Biochemist: Which surface of the toxin HicA does this antibody Fv cover?

Target sequence: MRKLRDIKGREVVKAFMKTGGVKRKGKGDHINIKMPNGQIITIPESKKIKIGLLKAAIRKAGLTEEEFIELL

Starting Fv: VH: QVQLVQSGAEVKKPGASVKVSCKGSGYTITDYDMHWVRQAPGQRLEWIGEILTDLEVPYYNQKFKGRVTLTVDISASTAYMELSSLRSEDTAVYYCARESKDSGGIYYIDVWGQGTLVTVSS VL: DVVMTQSPLSLPVTPGEPASISCRSSQSVVNDGGKIWLNWYLQKPGQSPQLLIYGVSNRFSGVPDRFSGSGSGTDFTLKISRVEAEDVGVYYCMQNLEVPYTFGQGTKVEIK

Computed backbone of the complex, before any changes:
């Protein structure tokens, strides 16, 4: 089972888009994702995402960590 | 000089698949994302999807999800688009196109392949 | 999806005269950093599209200064100050703020 370490922001964007997220260009190197639950999640695209930020993004997306891992 | 050269025209029957290649030269393919766009006769341009060439991660227009597969062979500097379950309305010119950015972080598609005509007819 | 609507769809012009093409988007193409994600392409007869203007008003390298772009929010304009014979073709606006990226219907510019 893959863990929530060493994940780049681009991989997070891909996972969220699989659940119906809509990718938008954000400020700087950030990507905004409009989620079906009405939330907008902002991800730094070009670097490894810090685990605290990743866990918060997963919760905001309305996913469990296990559901997110299956989308990777 | 930066150049994208696509494979030649294809004629297909409904239900078949087509795979179009796009070879990049004059630059390093993993430095730029690759987009695919099509244009049916007399119609507007239509975005099919993109592939993050460094991570080999595709994103698709939901209209085509399930029928389109975008891949890249980094060692050959070549991107591919495969479209399955072809229908007559898939008759179009298919383009690959490279996305660049300026120093201010604004992205734009700057280089296009020459286009590949795919004709789907019975 | 963001719908891009161009007018006019056909634009016959006399060489040496100005031309103007309008593009409207169904929603704002401005991101949270205030940047405008609106581009203009020219497709000459029998050719691939070529970039003219990106980010609403930035001329791409090698594009003559008779081409200029302007606008804000949802309302955009491409201007050609003096049309030349080589400018014939179909002009498309395009938004690249949010996927799927979308193009206008095209404006066919041709010599009278």
């Amino acid at each position: 089972m893959r863990k929530l370490r060493d994940i780049k922001g681009r991989e997070v964007v891909k996972a969220f888009m699989k659940t119906g997220g809509v990718k938008r260009k954000g400020k700087g190197d950030h990507i905004n994702i409009k989620m079906p639950n009405g939330q907008i999640i902002t991800i730094p695209e070009s670097k490894k995402i810090k685990i605290g930020l990743l866990k918060a993004a997963i919760r905001k997306a309305g996913l469990t960590e296990e559901e997110f891992i299956e989308l990777l | 000089q930066v150049q994208l050269v696509q494979s030649g025209a294809e004629v297909k029957k409904p239900g078949a698949s087509v795979k179009v290649s796009c070879k990049g030269s004059g630059y390093t393919i993993t430095d730029y994302d690759m987009h695919w766009v099509r244009q049916a006769p007399g119609q507007r341009l239509e975005w099919i999807g993109e592939i993050l060439t460094d991570l080999e991660v595709p994103y698709y227009n939901q209209k085509f999800k399930g029928r389109v597969t975008l891949t890249v062979d980094i060692s050959a500097s070549t991107a591919y688009m495969e479209l399955s379950s072809l229908r007559s309305e898939d008759t179009a010119v298919y383009y690959c196109a490279r996305e660049s950015k300026d120093s201010g972080g604004i992205y734009y598609i700057d280089v296009w392949g020459q286009g590949t005509l795919v004709t789907v007819s019975s | 999806d963001v719908v891009m609507t161009q007018s006019p769809l056909s634009l016959p012009v006399t060489p040496g005269e100005p031309a103007s093409i309008s593009c409207r988007s169904s929603q704002s193409v401005v991101n949270d950093g205030g940047k405008i994600w609106l581009n203009w392409y020219l497709q000459k007869p029998g050719q691939s599209p070529q970039l003219l203007i990106y980010g609403v008003s930035n001329r791409f390298s090698g594009v003559p200064d008779r081409f200029s772009g302007s606008g804000s929010g949802t309302d955009f304009t491409l201007k050609i100050s003096r049309v030349e014979a080589e400018d014939v073709g179909v002009y498309y606006c395009m938004q690249n703020l949010e996927v799927p990226y979308t193009f206008g219907q095209g404006t066919k510019v041709e010599i009278k």

Structural biologist: It covers a basic patch: a helix bearing Arg10, Lys14 and Met17, and a strand running through Lys23, Arg24 and Lys25. Numbering is sequential along each chain; binder residues carry VH or VL, and all others are HicA's. These structures and outcomes are computed, so experiments might show something different. Each candidate is compared with the template, the best design so far.

Biochemist: Where does VH Leu52Trp/Gly105Tyr land relative to the starting design?

Structural biologist: Above it in the predictions, so it becomes the template. In CDR-H2, VH Leu52 touches only Arg10, while the larger tryptophan also reaches Val13, Lys23 and Ile31. In CDR-H3, VH Tyr105 meets Gly28 and Asp29, where glycine has no lasting contact. Either ring could help by covering more surface.

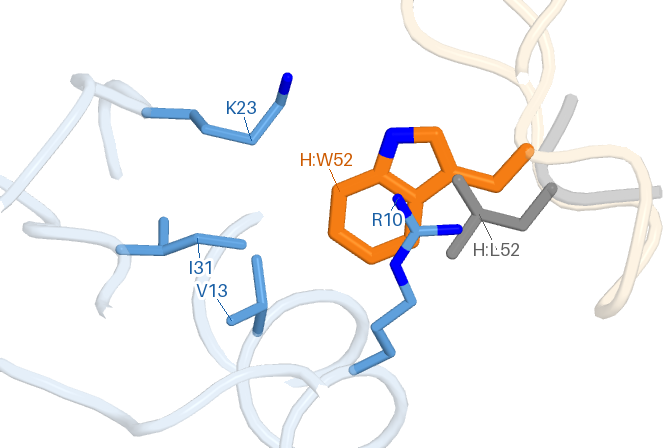
VH Leu52Trp, with the old side chain gray, the new one orange, and target Arg10, Val13, Lys23 and Ile31 blue. In every panel, a dashed line is a polar contact in that particular model; the text counts only contacts that most of the models share.

Biochemist: How does VH Val57Phe/Tyr105Ser alter recognition of HicA?

Structural biologist: Predicted recognition improves greatly, and both substitutions carry forward. VH Val57 contacts just Lys14; phenylalanine spans Lys14, Met17 and Lys18, and VH Trp52 trades Ile31 for Lys14 and Met17. VH Ser105 merely grazes Gly28. Aromatic packing against methionine and the lysines' hydrocarbon stems probably outweighs the lost loop contact.

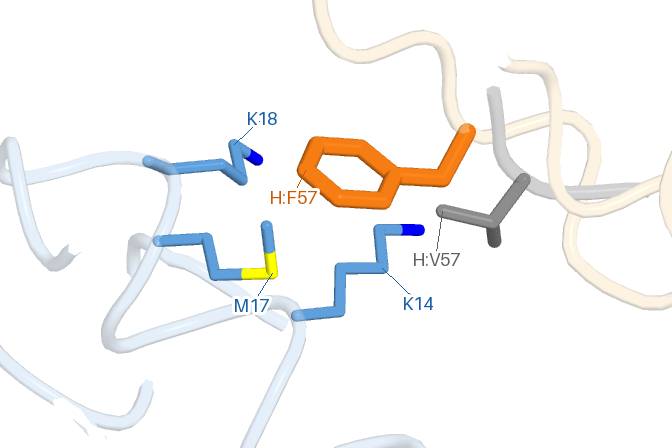
VH Val57Phe with target Lys14, Met17 and Lys18.

Biochemist: True or false: VH Asp33Ala/VL Asn96Arg binds less well than the template.

Structural biologist: True, far less well by prediction. Alanine cannot keep the salt bridge from VH Asp33, in CDR-H1, to Arg10, and arginine adds positive charge where VL Asn96 hydrogen-bonds to Lys25 through its backbone. Both seem unsuitable, but no reliable pose emerges to check.

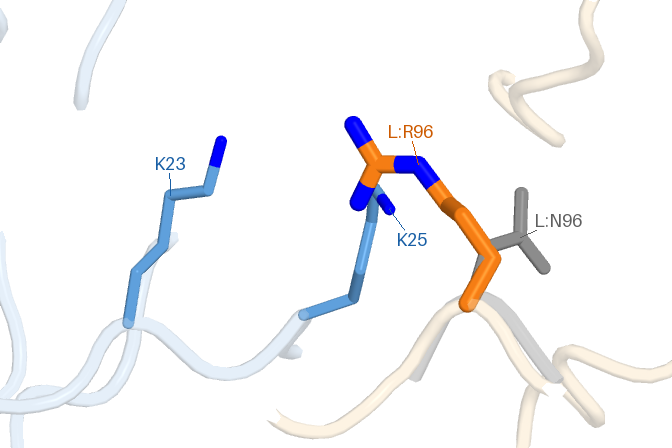
VL Asn96Arg laid onto the template's pose, with target Lys23 and Lys25.

Biochemist: Should I prioritize making VH Phe57Asn/VL Leu97Phe?

Structural biologist: No, expected binding falls sharply. VH Asn57 keeps only Lys14, and VH Trp52 loses Lys14 and Met17. In CDR-L3, VL Phe97 preserves leucine's contacts with Arg24 and Lys25, so reduced helix packing is the likelier cause.

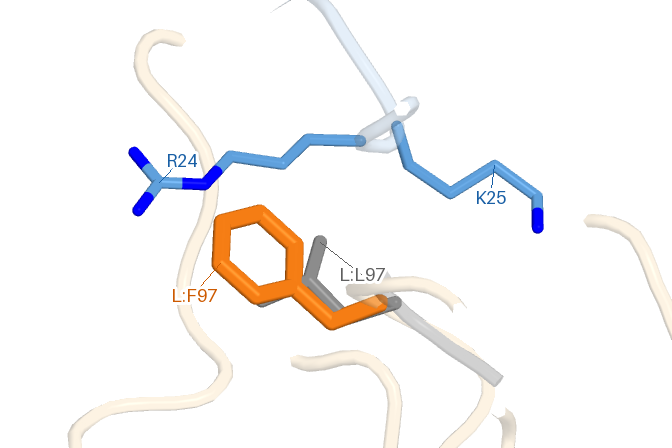
VL Leu97Phe with target Arg24 and Lys25.

Biochemist: Where does VH Tyr107Lys/VL Asn31Asp land?

Structural biologist: Far below the template, as modelled. VH Tyr107 rests against Lys25; lysine pairs with Glu45 but sits near Arg10 and Lys25, which probably repel it. In CDR-L1, VL Asp31 loses asparagine's hydrogen bond to the Gly26 backbone, and the binder's pose shifts.

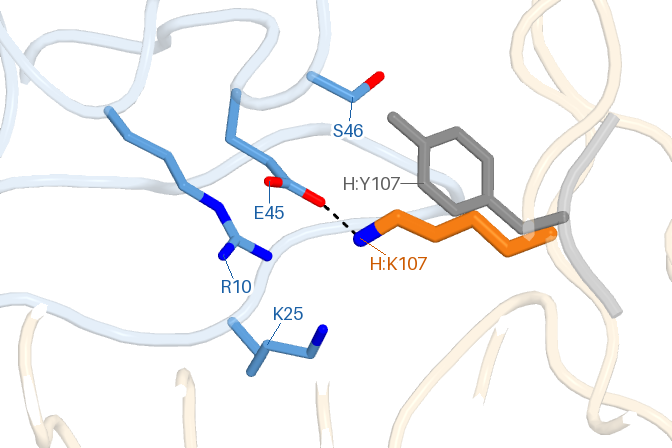
VH Tyr107Lys, with the old binder laid onto the new pose, near target Arg10, Lys25, Glu45 and Ser46.

Biochemist: What does VL Glu98Gln/Val99Tyr do to recognition?

Structural biologist: It is predicted to worsen greatly. Neutral glutamine replaces the salt bridge to Arg24 with a hydrogen bond. VL Tyr99 still touches Lys23 but lacks valine's backbone hydrogen bond to it, and VH Glu50 loses its salt bridge to that lysine. Together these plausibly loosen the hold on the strand.

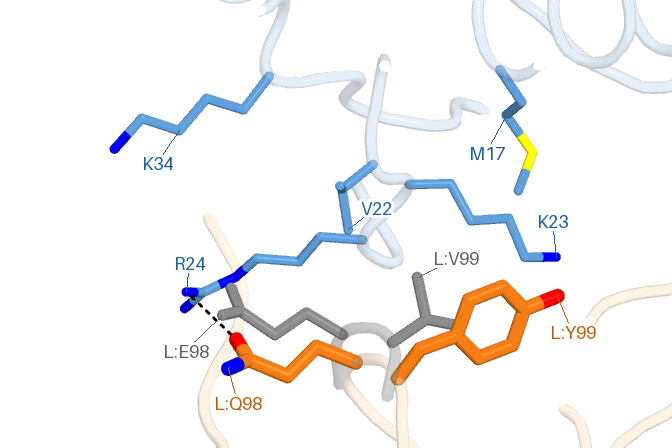
VL Glu98Gln/Val99Tyr with target Met17, Val22, Lys23, Arg24 and Lys34.

Biochemist: True or false: VH Asp33Asn/Ser105Thr falls short of the template.

Structural biologist: True, computed binding is much weaker. The complex is too uncertain to assign contacts. In the template, VH Ser105 only brushes Gly28, whereas VH Asp33 pairs with Arg10. Asparagine is similar in size to aspartate but neutral, so I suspect the missing charge.

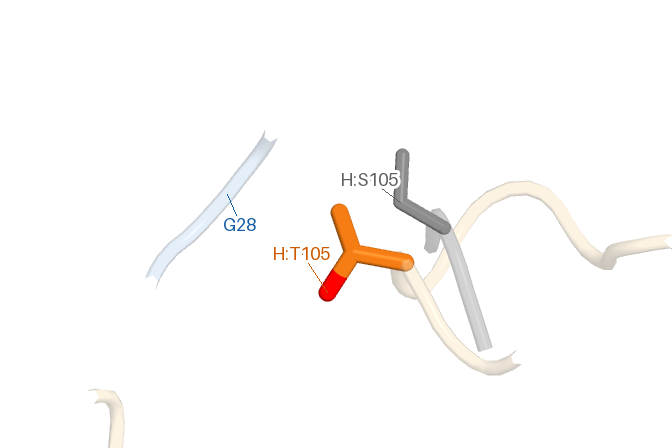
VH Ser105Thr laid onto the template's pose, with target Gly28.

Biochemist: Does VH Phe57Val/VL Trp37Tyr deserve priority?

Structural biologist: No, predicted binding drops steeply. Either ring at VL 37 lies against Lys25, and VH Glu99 gains a salt bridge there. But VH Val57 gives up Met17 and Lys18, while VH Trp52 loses Lys14 and Met17, suggesting that phenylalanine helps position the tryptophan.

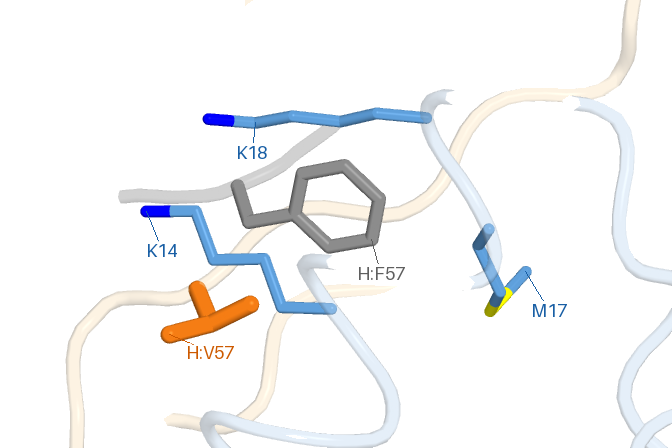
VH Phe57Val with target Lys14, Met17 and Lys18.

Biochemist: Where does the VH Leu55Phe/Glu99Asp candidate rank?

Structural biologist: Far below the template in predicted binding. VH Leu55 touches Arg10, Glu11 and Lys14; phenylalanine exchanges Lys14 for Lys8, and VH Trp52 again loses Lys14 and Met17. The shorter VH Asp99 drops glutamate's marginal contact with Lys25. Either change could contribute.

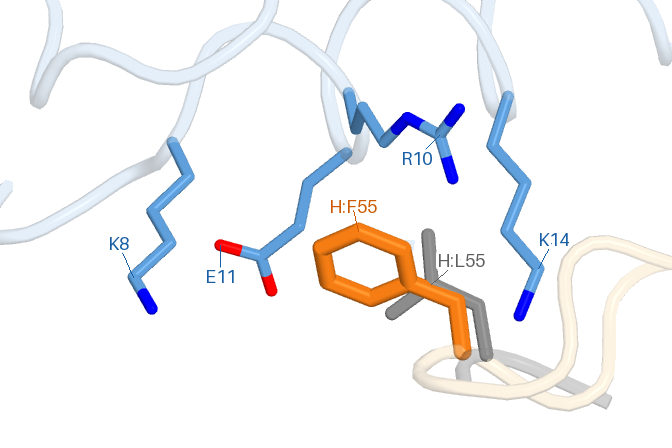
VH Leu55Phe with target Lys8, Arg10, Glu11 and Lys14.

Biochemist: How does VH Ser105Tyr/VL Asn96Asp affect recognition?

Structural biologist: Modelled recognition improves, making this the template. VH Tyr105 regains the packing on Gly28 and Asp29 that serine lacks. VL Asp96 keeps its backbone hydrogen bond to Lys25 and adds a salt bridge, and VH Glu99 pairs with Lys25 too, although VL Tyr101 loses its bond there. Both loop coverage and charge pairing may help.

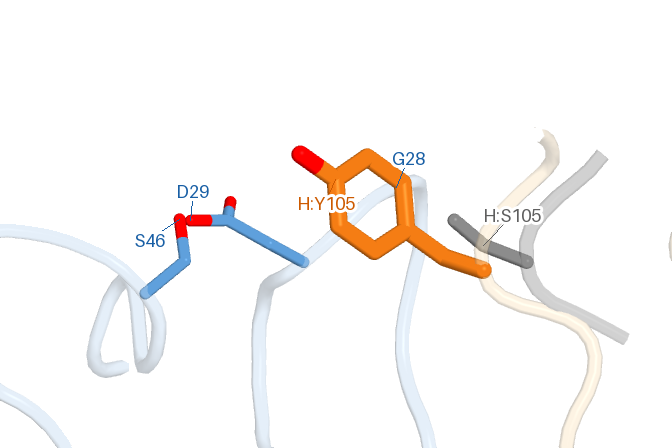
VH Ser105Tyr with target Gly28, Asp29 and Ser46.

Biochemist: True or false: VH Leu55Phe/VL Asp96Asn weakens binding relative to this template.

Structural biologist: True, it is predicted to bind less well. VH Phe55 again lacks leucine's contact with Lys14, and Lys25 loses its salt bridges to VL Asp96 and VH Glu99. That fits a useful charge at VL 96 without isolating it.

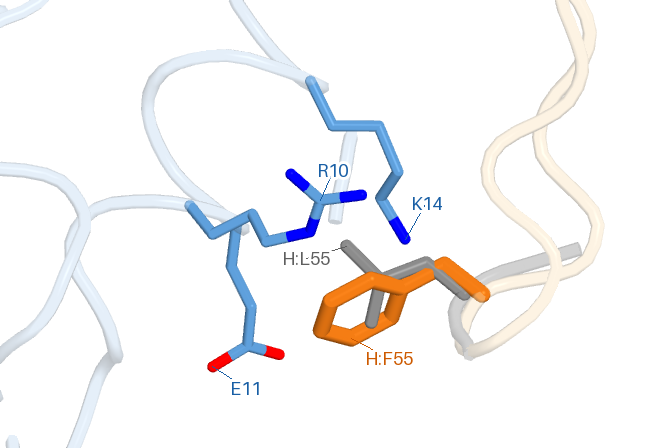
VH Leu55Phe with target Arg10, Glu11 and Lys14.

Biochemist: Should VL Gly33Met/Asp96Glu go high on my list?

Structural biologist: No, expected binding is much lower. Methionine settles against Lys27, which glycine hardly reaches, and glutamate keeps aspartate's bonds to Lys25. However, VL Asp32 loses hydrogen bonds to the Lys27 backbone and to HicA's Asn32. Replacing the flexible glycine may distort CDR-L1, though the longer acid could also matter.

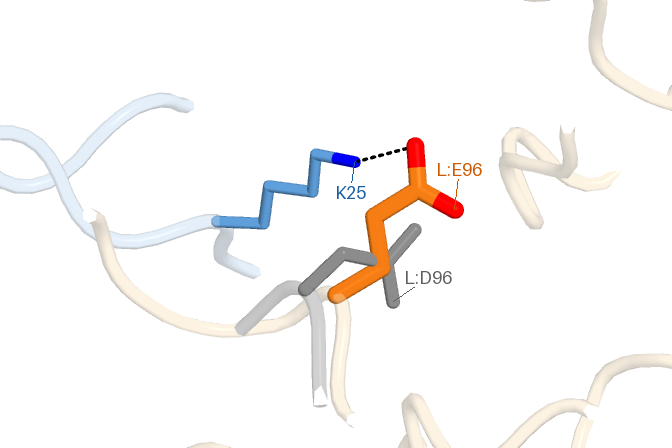
VL Asp96Glu with target Lys25.

Biochemist: Where does VL Gly33Glu/Val99Asp stand against the template?

Structural biologist: The predictions put it far below. VL Glu33 gains packing on Lys27 and a hydrogen bond to the Gly28 backbone; VL Asp99 gains a salt bridge to Lys23 but loses valine's contact with Val22. Some packing disappears elsewhere, including VH Trp52 on Lys14, yet these mixed changes do not readily explain so large a drop.

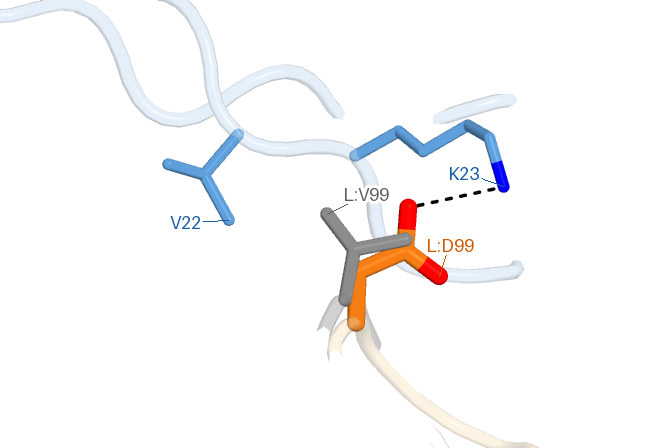
VL Val99Asp with target Val22 and Lys23.

Biochemist: How does recognition respond to VH Phe57Gln/Tyr105Asn?

Structural biologist: It worsens greatly in the model. VH Gln57 hydrogen-bonds to Lys14 but leaves Met17 and Lys18, and VH Trp52 loses Lys14 and Met17. VH Asn105 only skims Gly28 and misses Asp29. The amides apparently cannot replace the rings' broad surfaces.

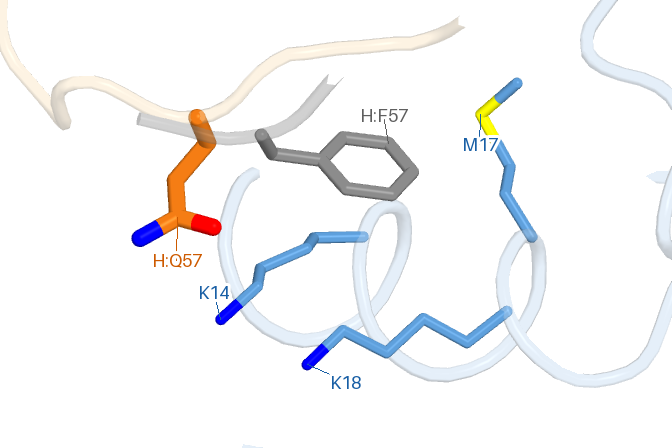
VH Phe57Gln with target Lys14, Met17 and Lys18.

Biochemist: True or false: VL Asn31Ser/Val99Thr binds less well than the template.

Structural biologist: True, by a wide predicted margin. The binder shifts position: VL Ser31 bonds to Asp6 instead of the backbone of Lys25 and Gly26, and VL Thr99 loses valine's hold on Val22 and Lys23. The original pair may keep VL aligned along the strand.

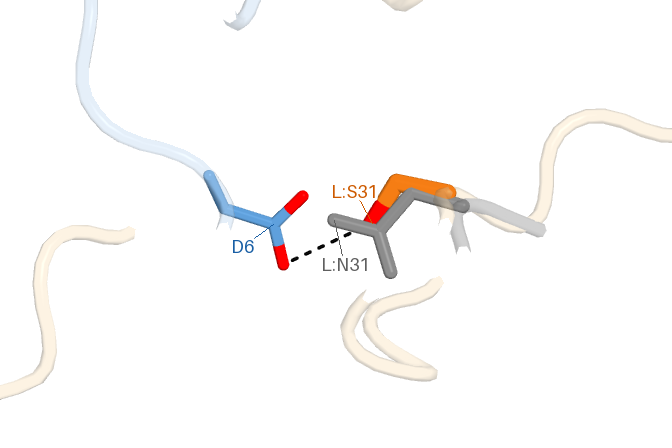
VL Asn31Ser, with the old binder laid onto the new pose, near target Asp6.

Biochemist: Which design is best overall?

Structural biologist: The one carrying VH Leu52Trp/Val57Phe/Gly105Tyr and VL Asn96Asp. It is predicted to bind far better than the start, with a confidently modelled interface.

Its sequence: VH: QVQLVQSGAEVKKPGASVKVSCKGSGYTITDYDMHWVRQAPGQRLEWIGEIWTDLEFPYYNQKFKGRVTLTVDISASTAYMELSSLRSEDTAVYYCARESKDSGYIYYIDVWGQGTLVTVSS VL: DVVMTQSPLSLPVTPGEPASISCRSSQSVVNDGGKIWLNWYLQKPGQSPQLLIYGVSNRFSGVPDRFSGSGSGTDFTLKISRVEAEDVGVYYCMQDLEVPYTFGQGTKVEIK

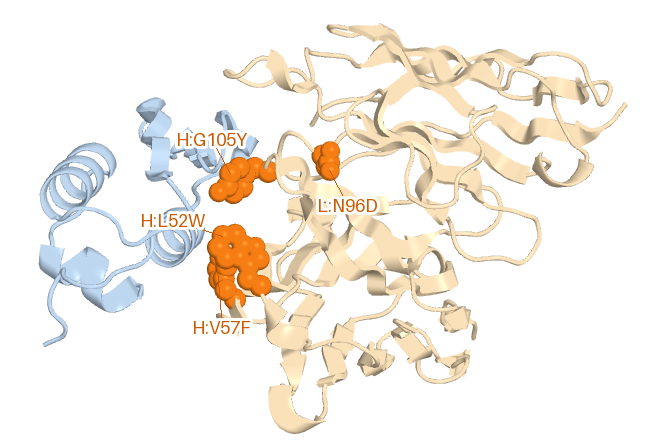
The final complex, with HicA pale blue, the binder pale orange, and side chains that differ from the start as orange spheres.

Biochemist: What does HicA want from a binder?

Structural biologist: The predictions favor hydrophobic cover on the helix from VH Trp52, VH Leu55 and VH Phe57. They also favor well-placed acids: VH Asp33 and VH Asp54 at Arg10, VH Glu50 at Lys23, VL Glu98 at Arg24 and Lys34, and VL Asp96 and VH Glu99 at Lys25. The rings of VH Tyr107 and VL Trp37 lie against Lys25, while VL Asn31, VL Leu97 and VL Val99 hydrogen-bond to the strand's backbone. VH Tyr105 covers the adjoining loop, though serine there also appears in an improved candidate.

Because substitutions come in pairs, individual roles remain inferences. Still, the predictions disfavor candidates that neutralize VH Asp33, remove the ring at VH 57, put phenylalanine at VH 55, add positive charge near Lys25, or replace VL Asn31, VL Gly33 or VL Val99. Even on this basic surface, an extra acid seems to help only when the surrounding packing and backbone bonds largely survive.